User: A tyrosine on a helix rich in aromatic residues marks this site on bacterial Na(+)-translocating NADH-quinone reductase subunit F. What makes a 65-residue minibinder suit it?

Target: MSKPLTEQELHNLAMNHVGKDLEDQGFQFITINNKLEKHPQFICVDKNNQCYYVIVRAVKLPFNPYKYNVVWMESFKYHAYRKNAKVLYAGIGLGNAEDENLPLYIDQDYLFEYTGIQTLQTILN

Starting binder: MKERIVMKFPDSEGGIEDFIKEMEKERKESGLSRSEFDEKYNEEYPNNRAVIEDGYYIIYLREPE

Model: We can compare each mutant with the parent sequence, meaning the best design so far. All structures and binding effects here are computed, not measured in a laboratory.

User: Take E24R with R27K, in the binder's first helix. Glu24 grazes target His39 and Trp72, and Arg27 grazes target Glu7. Is the pair harmful or helpful?

Model: Very harmful, by prediction. The mutant has no reliable pose, and such faint contacts do not explain so large a loss. The charge reversal may matter, but neither substitution is isolated.

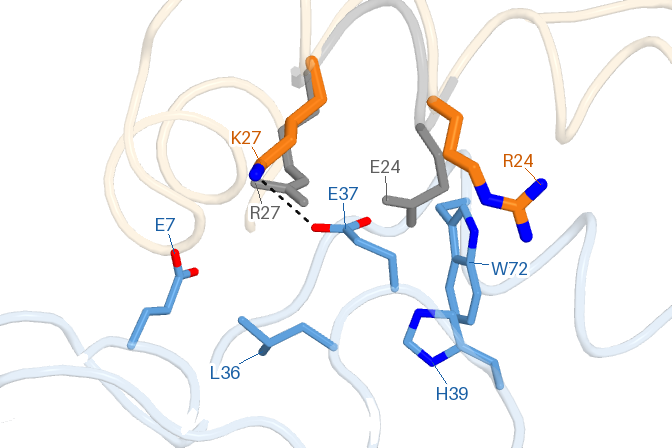
E24R and R27K near target Glu7, His39 and Trp72, with old side chains gray, new ones orange and target residues blue. In every panel, a dashed line is a polar contact in that particular model; the text follows the consensus of the predictions, so the two can differ.

User: Asp38, in the binder's second helix, lies against target Asn69 and hydrogen-bonds to it. Gain, loss or no change from D38Y?

Model: A predicted loss, with the binder's placement uncertain. A bulky ring probably cannot reproduce the short polar contact of aspartate.

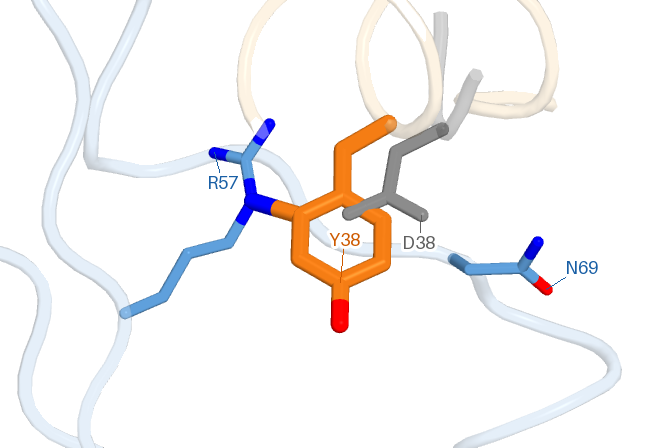
D38Y beside target Arg57 and Asn69.

User: Binder Asn42, in the second helix, hydrogen-bonds to the backbone of target Tyr68 and Val70. Binder Asn48, in the second strand, skims target Val70, Val71 and Glu74. Does N42V with N48I bind more tightly or more loosely?

Model: More loosely, the prediction says, and no dependable pose emerges. Valine's side chain cannot form those hydrogen bonds, a plausible cause, though this pair alone cannot assign blame.

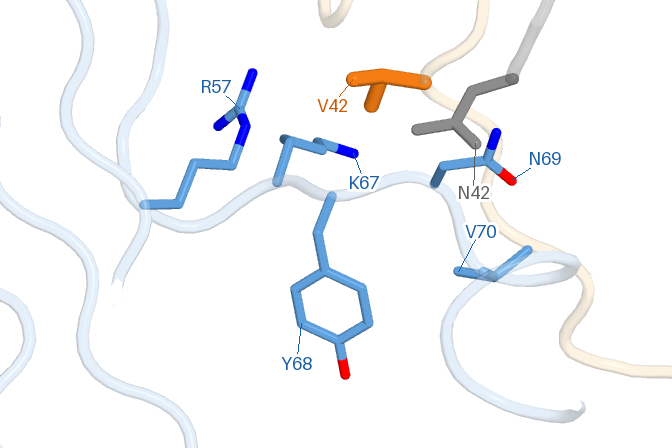
N42V near target Tyr68, Asn69 and Val70.

User: Tyr41, in the binder's second helix, rests on target Asn69 and Val71. Does Y41M retain, exceed or fall short of the parent sequence's binding?

Model: It is predicted to retain it, and is not carried forward. Methionine touches the same residues, suggesting that neither the ring nor its hydroxyl is essential.

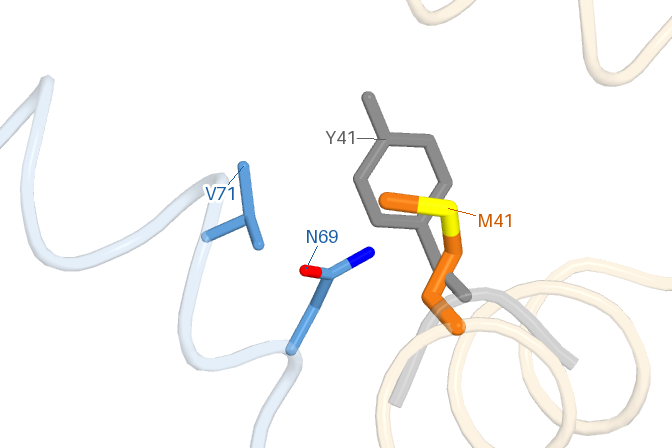
Y41M beside target Asn69 and Val71.

User: Ser35, in that same binder helix, meets target Phe63. Is S35E harmful or helpful?

Model: Harmful, as modelled. The new contacts are uncertain, but a longer, charged side chain may be costly to strip of water beside a nonpolar ring.

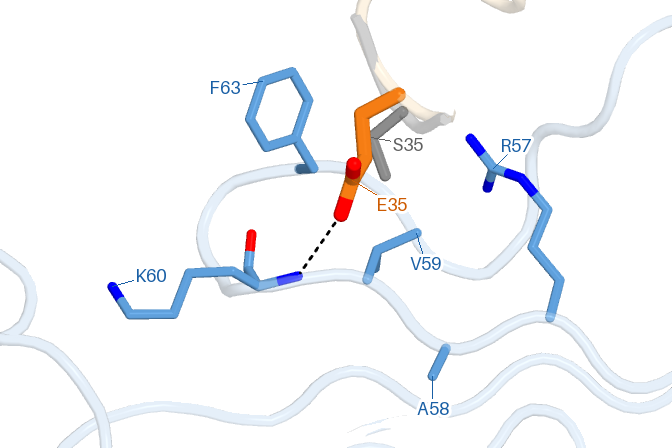
S35E near target Arg57, Val59 and Phe63.

User: Return to binder Asn42 and its bonds to the backbone of target Tyr68 and Val70. Gain, loss or no change from N42D?

Model: A large predicted loss, without a trustworthy pose. Aspartate has nearly the shape of asparagine, but its side chain is charged and cannot donate a hydrogen bond. The target backbone probably needs the neutral amide, which valine also lacks.

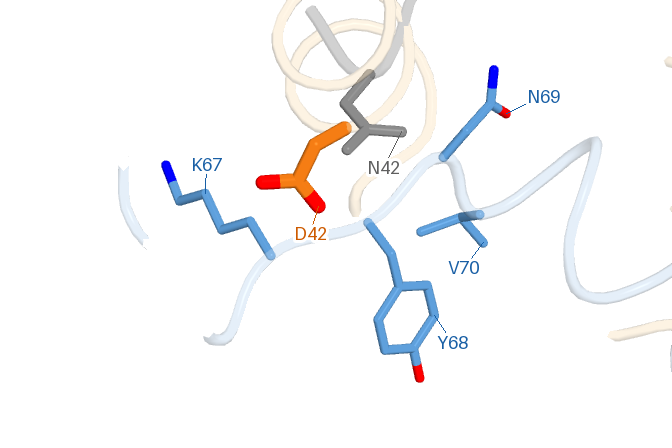
N42D beside target Lys67, Tyr68, Asn69 and Val70.

User: Binder loop residue Asp11 touches and hydrogen-bonds to target Tyr78, and forms a salt bridge with target Arg82. Does D11W, with N42T at that backbone-binding position, bind more tightly or more loosely?

Model: More loosely, by prediction, with no settled pose. Tryptophan gives up the charge, and threonine may be too short to reach the target backbone. Either could be responsible.

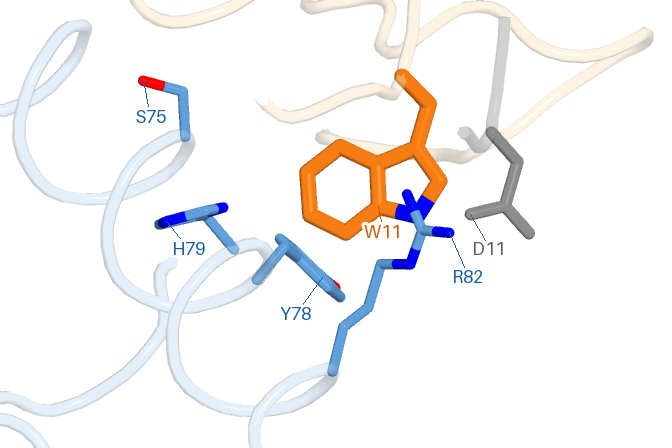
D11W near target Tyr78, His79 and Arg82.

User: Binder Ser35 contacts target Phe63, and Ile52, in the binder's second strand, contacts target Tyr78. Does S35L with I52D retain, exceed or fall short of the parent sequence's binding?

Model: It falls far short in the prediction and cannot be placed reliably. Putting a carboxylate where a hydrophobic side chain meets a ring is a likely cost, although the leucine may contribute.

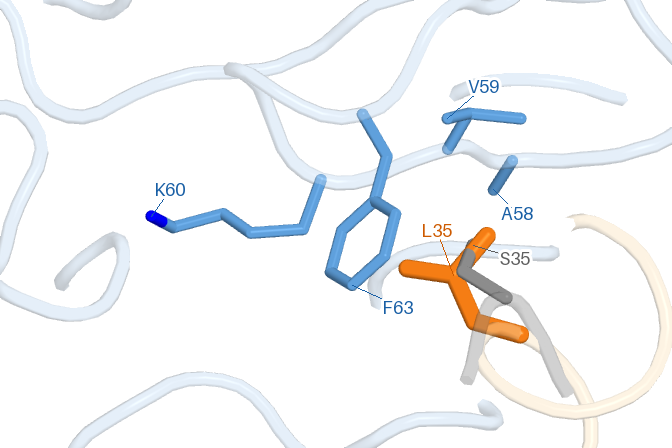
S35L near target Val59 and Phe63, with the mutant laid onto the parent sequence's pose.

User: Phe9, in the binder's first strand, brushes target Ser75. Tyr57, in its third, lies against target Ser75 and Tyr78 and hydrogen-bonds to the backbone of Glu74. Is F9I with Y57G harmful or helpful?

Model: Harmful, according to the prediction, and the pose is unresolved. Glycine removes both ring and hydroxyl and may loosen the strand, but its effect cannot be separated from that of F9I.

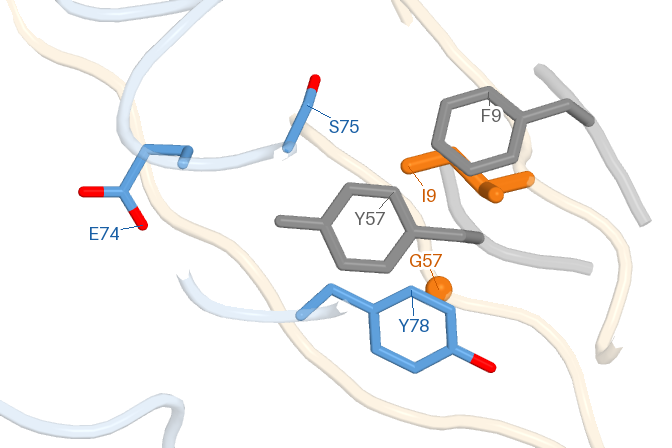
Y57G and F9I near target Glu74, Ser75 and Tyr78.

User: Binder Asn48 only just reaches target Val70, Val71 and Glu74. Gain, loss or no change from N48I alone?

Model: A large predicted gain, making this the parent sequence. Ile48 sits against all three, although binder Glu36 loses contact with target Phe63. A hydrophobic, branched side chain probably suits both the valines and its own strand. This also points to N42V as the liability in the earlier pair.

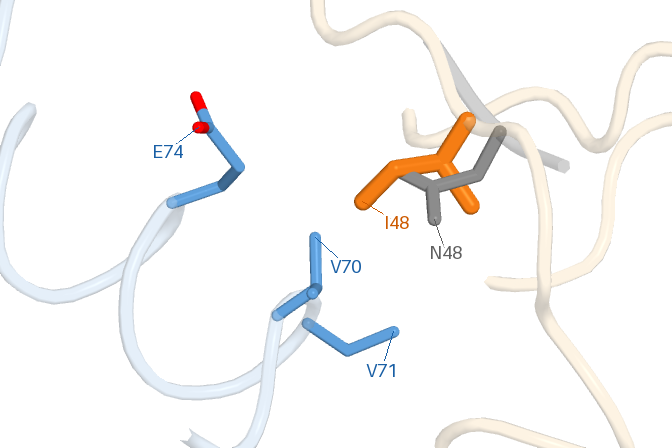
N48I beside target Val70, Val71 and Glu74.

User: Ile16, in the binder's first helix, now touches target Tyr78, His79 and Arg82. Does I16F bind more tightly or more loosely?

Model: More tightly, as computed, so it joins N48I in the parent sequence. Phe16 meets target Trp72, Ser75, Phe76 and His79, a largely aromatic patch that a ring probably fills better. Elsewhere, target Arg57 gains a salt bridge with binder Asp38 and is no longer close to the like charge of binder Arg34.

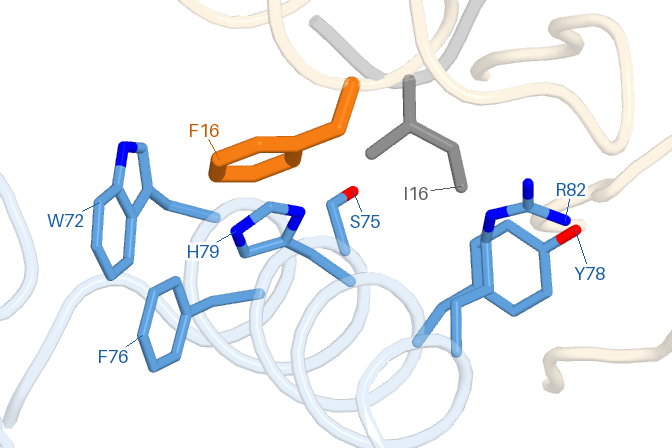
I16F among target Trp72, Ser75, Phe76 and His79.

User: Binder Asp38 now has that salt bridge as well as its hydrogen bond to target Asn69. Does D38N retain, exceed or fall short of the parent sequence's binding?

Model: It is expected to fall short. Asn38 hydrogen-bonds to the backbone of target Lys67 and Asn69 and touches Tyr68 and Asn69, but the salt bridge is gone. Taken with D38Y, this suggests that the negative charge matters.

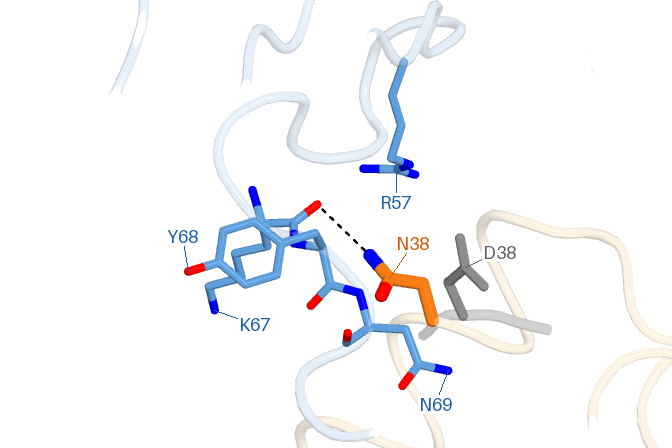
D38N near target Arg57, Lys67, Tyr68 and Asn69.

User: Binder Glu24 now lies near the like charge of target Glu37. Is E24D harmful or helpful?

Model: Neither, by prediction, so Glu24 stays. Asp24 makes no lasting contact with the target, suggesting that any repulsion it relieves is minor.

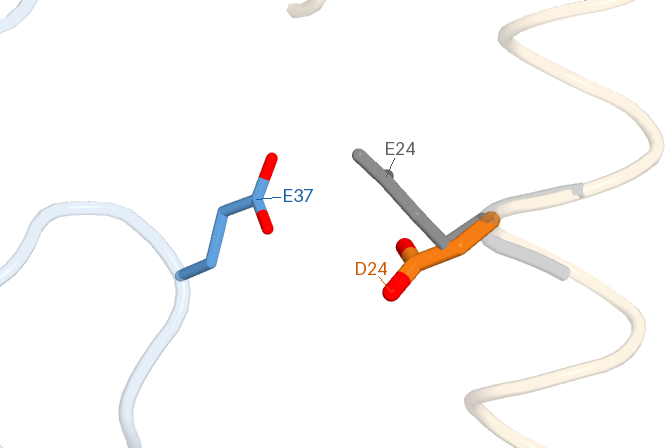
E24D near target Glu37.

User: Consider again binder Ser35 on target Phe63 and binder Ile52 on target Tyr78. Gain, loss or no change from S35N with I52V?

Model: Essentially no predicted change, and the pair is not kept. Asn35 hydrogen-bonds to target Arg57 and touches Val59 and Phe63, while Val52 still meets target Tyr78. Both may be tolerated, or their effects may cancel. An added hydrogen bond does not guarantee a gain.

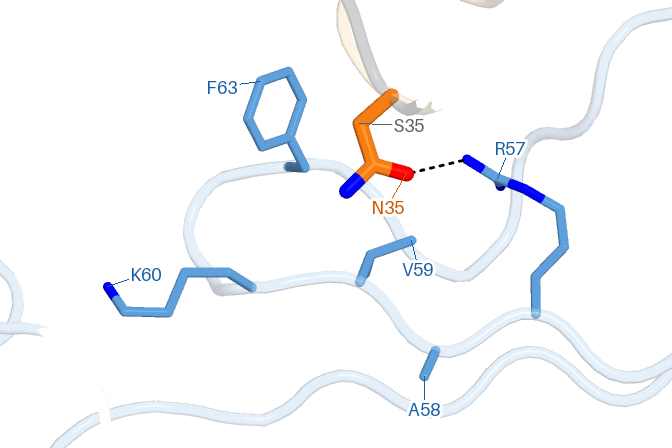
S35N beside target Arg57, Val59 and Phe63.

User: Gly15, in the binder's first helix, has no consistent target contact, and binder Tyr41 rests on target Asn69 and Val71. Does G15F with Y41M bind more tightly or more loosely?

Model: More tightly in the prediction, and both enter the parent sequence. Phe15 covers target Ser75, Tyr78, His79 and Arg82, and Met41 keeps the old contacts, although binder Ile20 and Met23 part from target Trp72. Since Y41M alone is neutral in the starting binder, the new ring probably supplies the gain by reaching surface that glycine cannot.

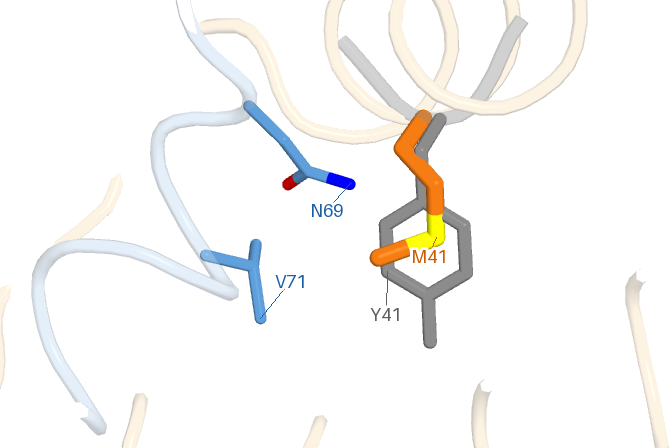
Y41M with target Asn69 and Val71.

User: Glu39, in the binder's second helix, leans on target Phe63. Does E39I retain, exceed or fall short of the parent sequence's binding?

Model: It falls short, as modelled. Ile39 still touches that ring, but hydrogen bonds disappear between binder Asp38 and target Asn69, and between binder Tyr57 and the backbone of target Ser75. The branched side chain may shift how the binder sits.

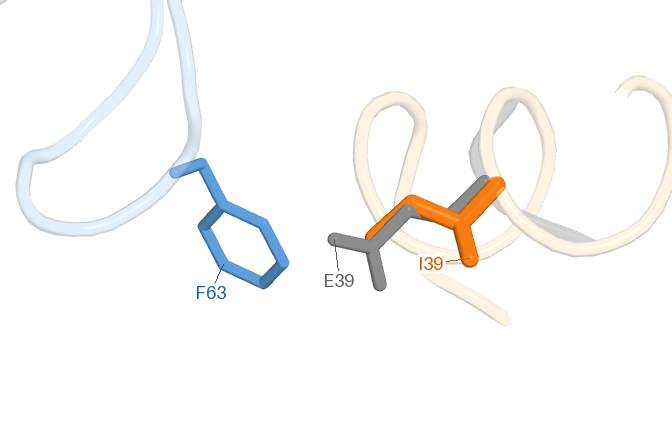
E39I beside target Phe63.

User: Val6, in the binder's first strand, makes no stable target contact, while binder Ile52 touches target Tyr78. Is V6I with I52V harmful or helpful?

Model: Helpful, by prediction, and both are kept. Ile6 grazes target Val71 and Val52 stays on target Tyr78. Binder Ile20 regains target Trp72, while binder Tyr57 loses its bond to target Ser75. These contacts do not clearly explain the gain. Subtle repacking is possible, but neither substitution is tested alone.

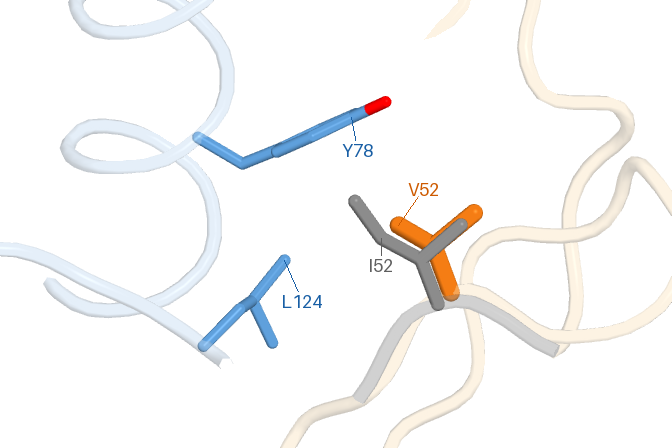
I52V near target Tyr78 and Leu124.

User: Binder loop residue Glu13 forms salt bridges with target Arg82 and Lys83, and binder Phe16 meets target Trp72, Ser75, Phe76 and His79. Gain, loss or no change from E13D with F16L?

Model: A predicted loss. Asp13 reaches only target Arg82, Leu16 keeps only target Phe76 and His79, and binder Ile20 loses target Trp72. Both smaller side chains seem to lack reach, though their shares of the loss are unknown.

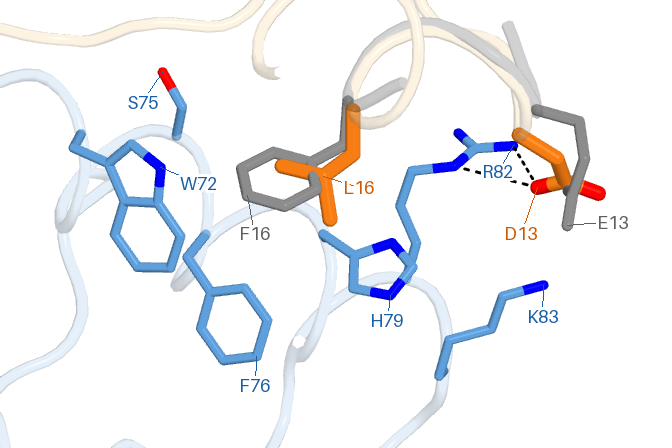
F16L and E13D near target Trp72, Phe76, His79, Arg82 and Lys83.

User: Which design is best overall?

Model: The one carrying V6I, G15F, I16F, Y41M, N48I and I52V. It is predicted to bind far better than the start, with a confidently modelled interface.

Its sequence: MKERIIMKFPDSEGFFEDFIKEMEKERKESGLSRSEFDEKMNEEYPNIRAVVEDGYYIIYLREPE

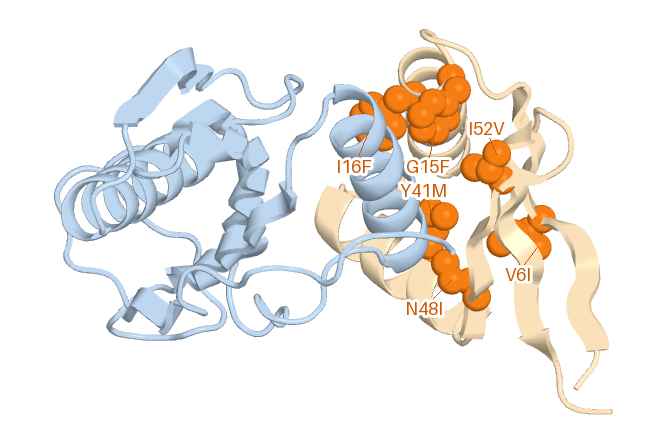
The whole final complex, with the target pale blue, the binder pale orange and side chains that differ from the start as orange spheres.

User: What does this target want from a binder?

Model: The predictions favor hydrophobic cover along the target helix from Val70 to Arg82. On the binder, that means isoleucine at 48 against the target's valines, aromatic rings at 15 and 16, and a branched nonpolar residue at 52 beside target Tyr78. Binder Phe19 and Tyr57 add to this surface, and position 41 accepts tyrosine or methionine.

Around it, they favor precise polar partners: binder Asn42 for the backbone of target Tyr68 and Val70, binder Asp38 for target Arg57 and Asn69, and probably binder Asp11 and Glu13 for the basic patch of target Arg82 and Lys83.

They disfavor losing the amide at binder position 42 or the charge at 38, and placing glutamate at 35 or isoleucine at 39. Less certainly, because the evidence comes from pairs, they also argue against an acid at 52, a charge reversal at 24 and smaller side chains at 13, 16 or 57.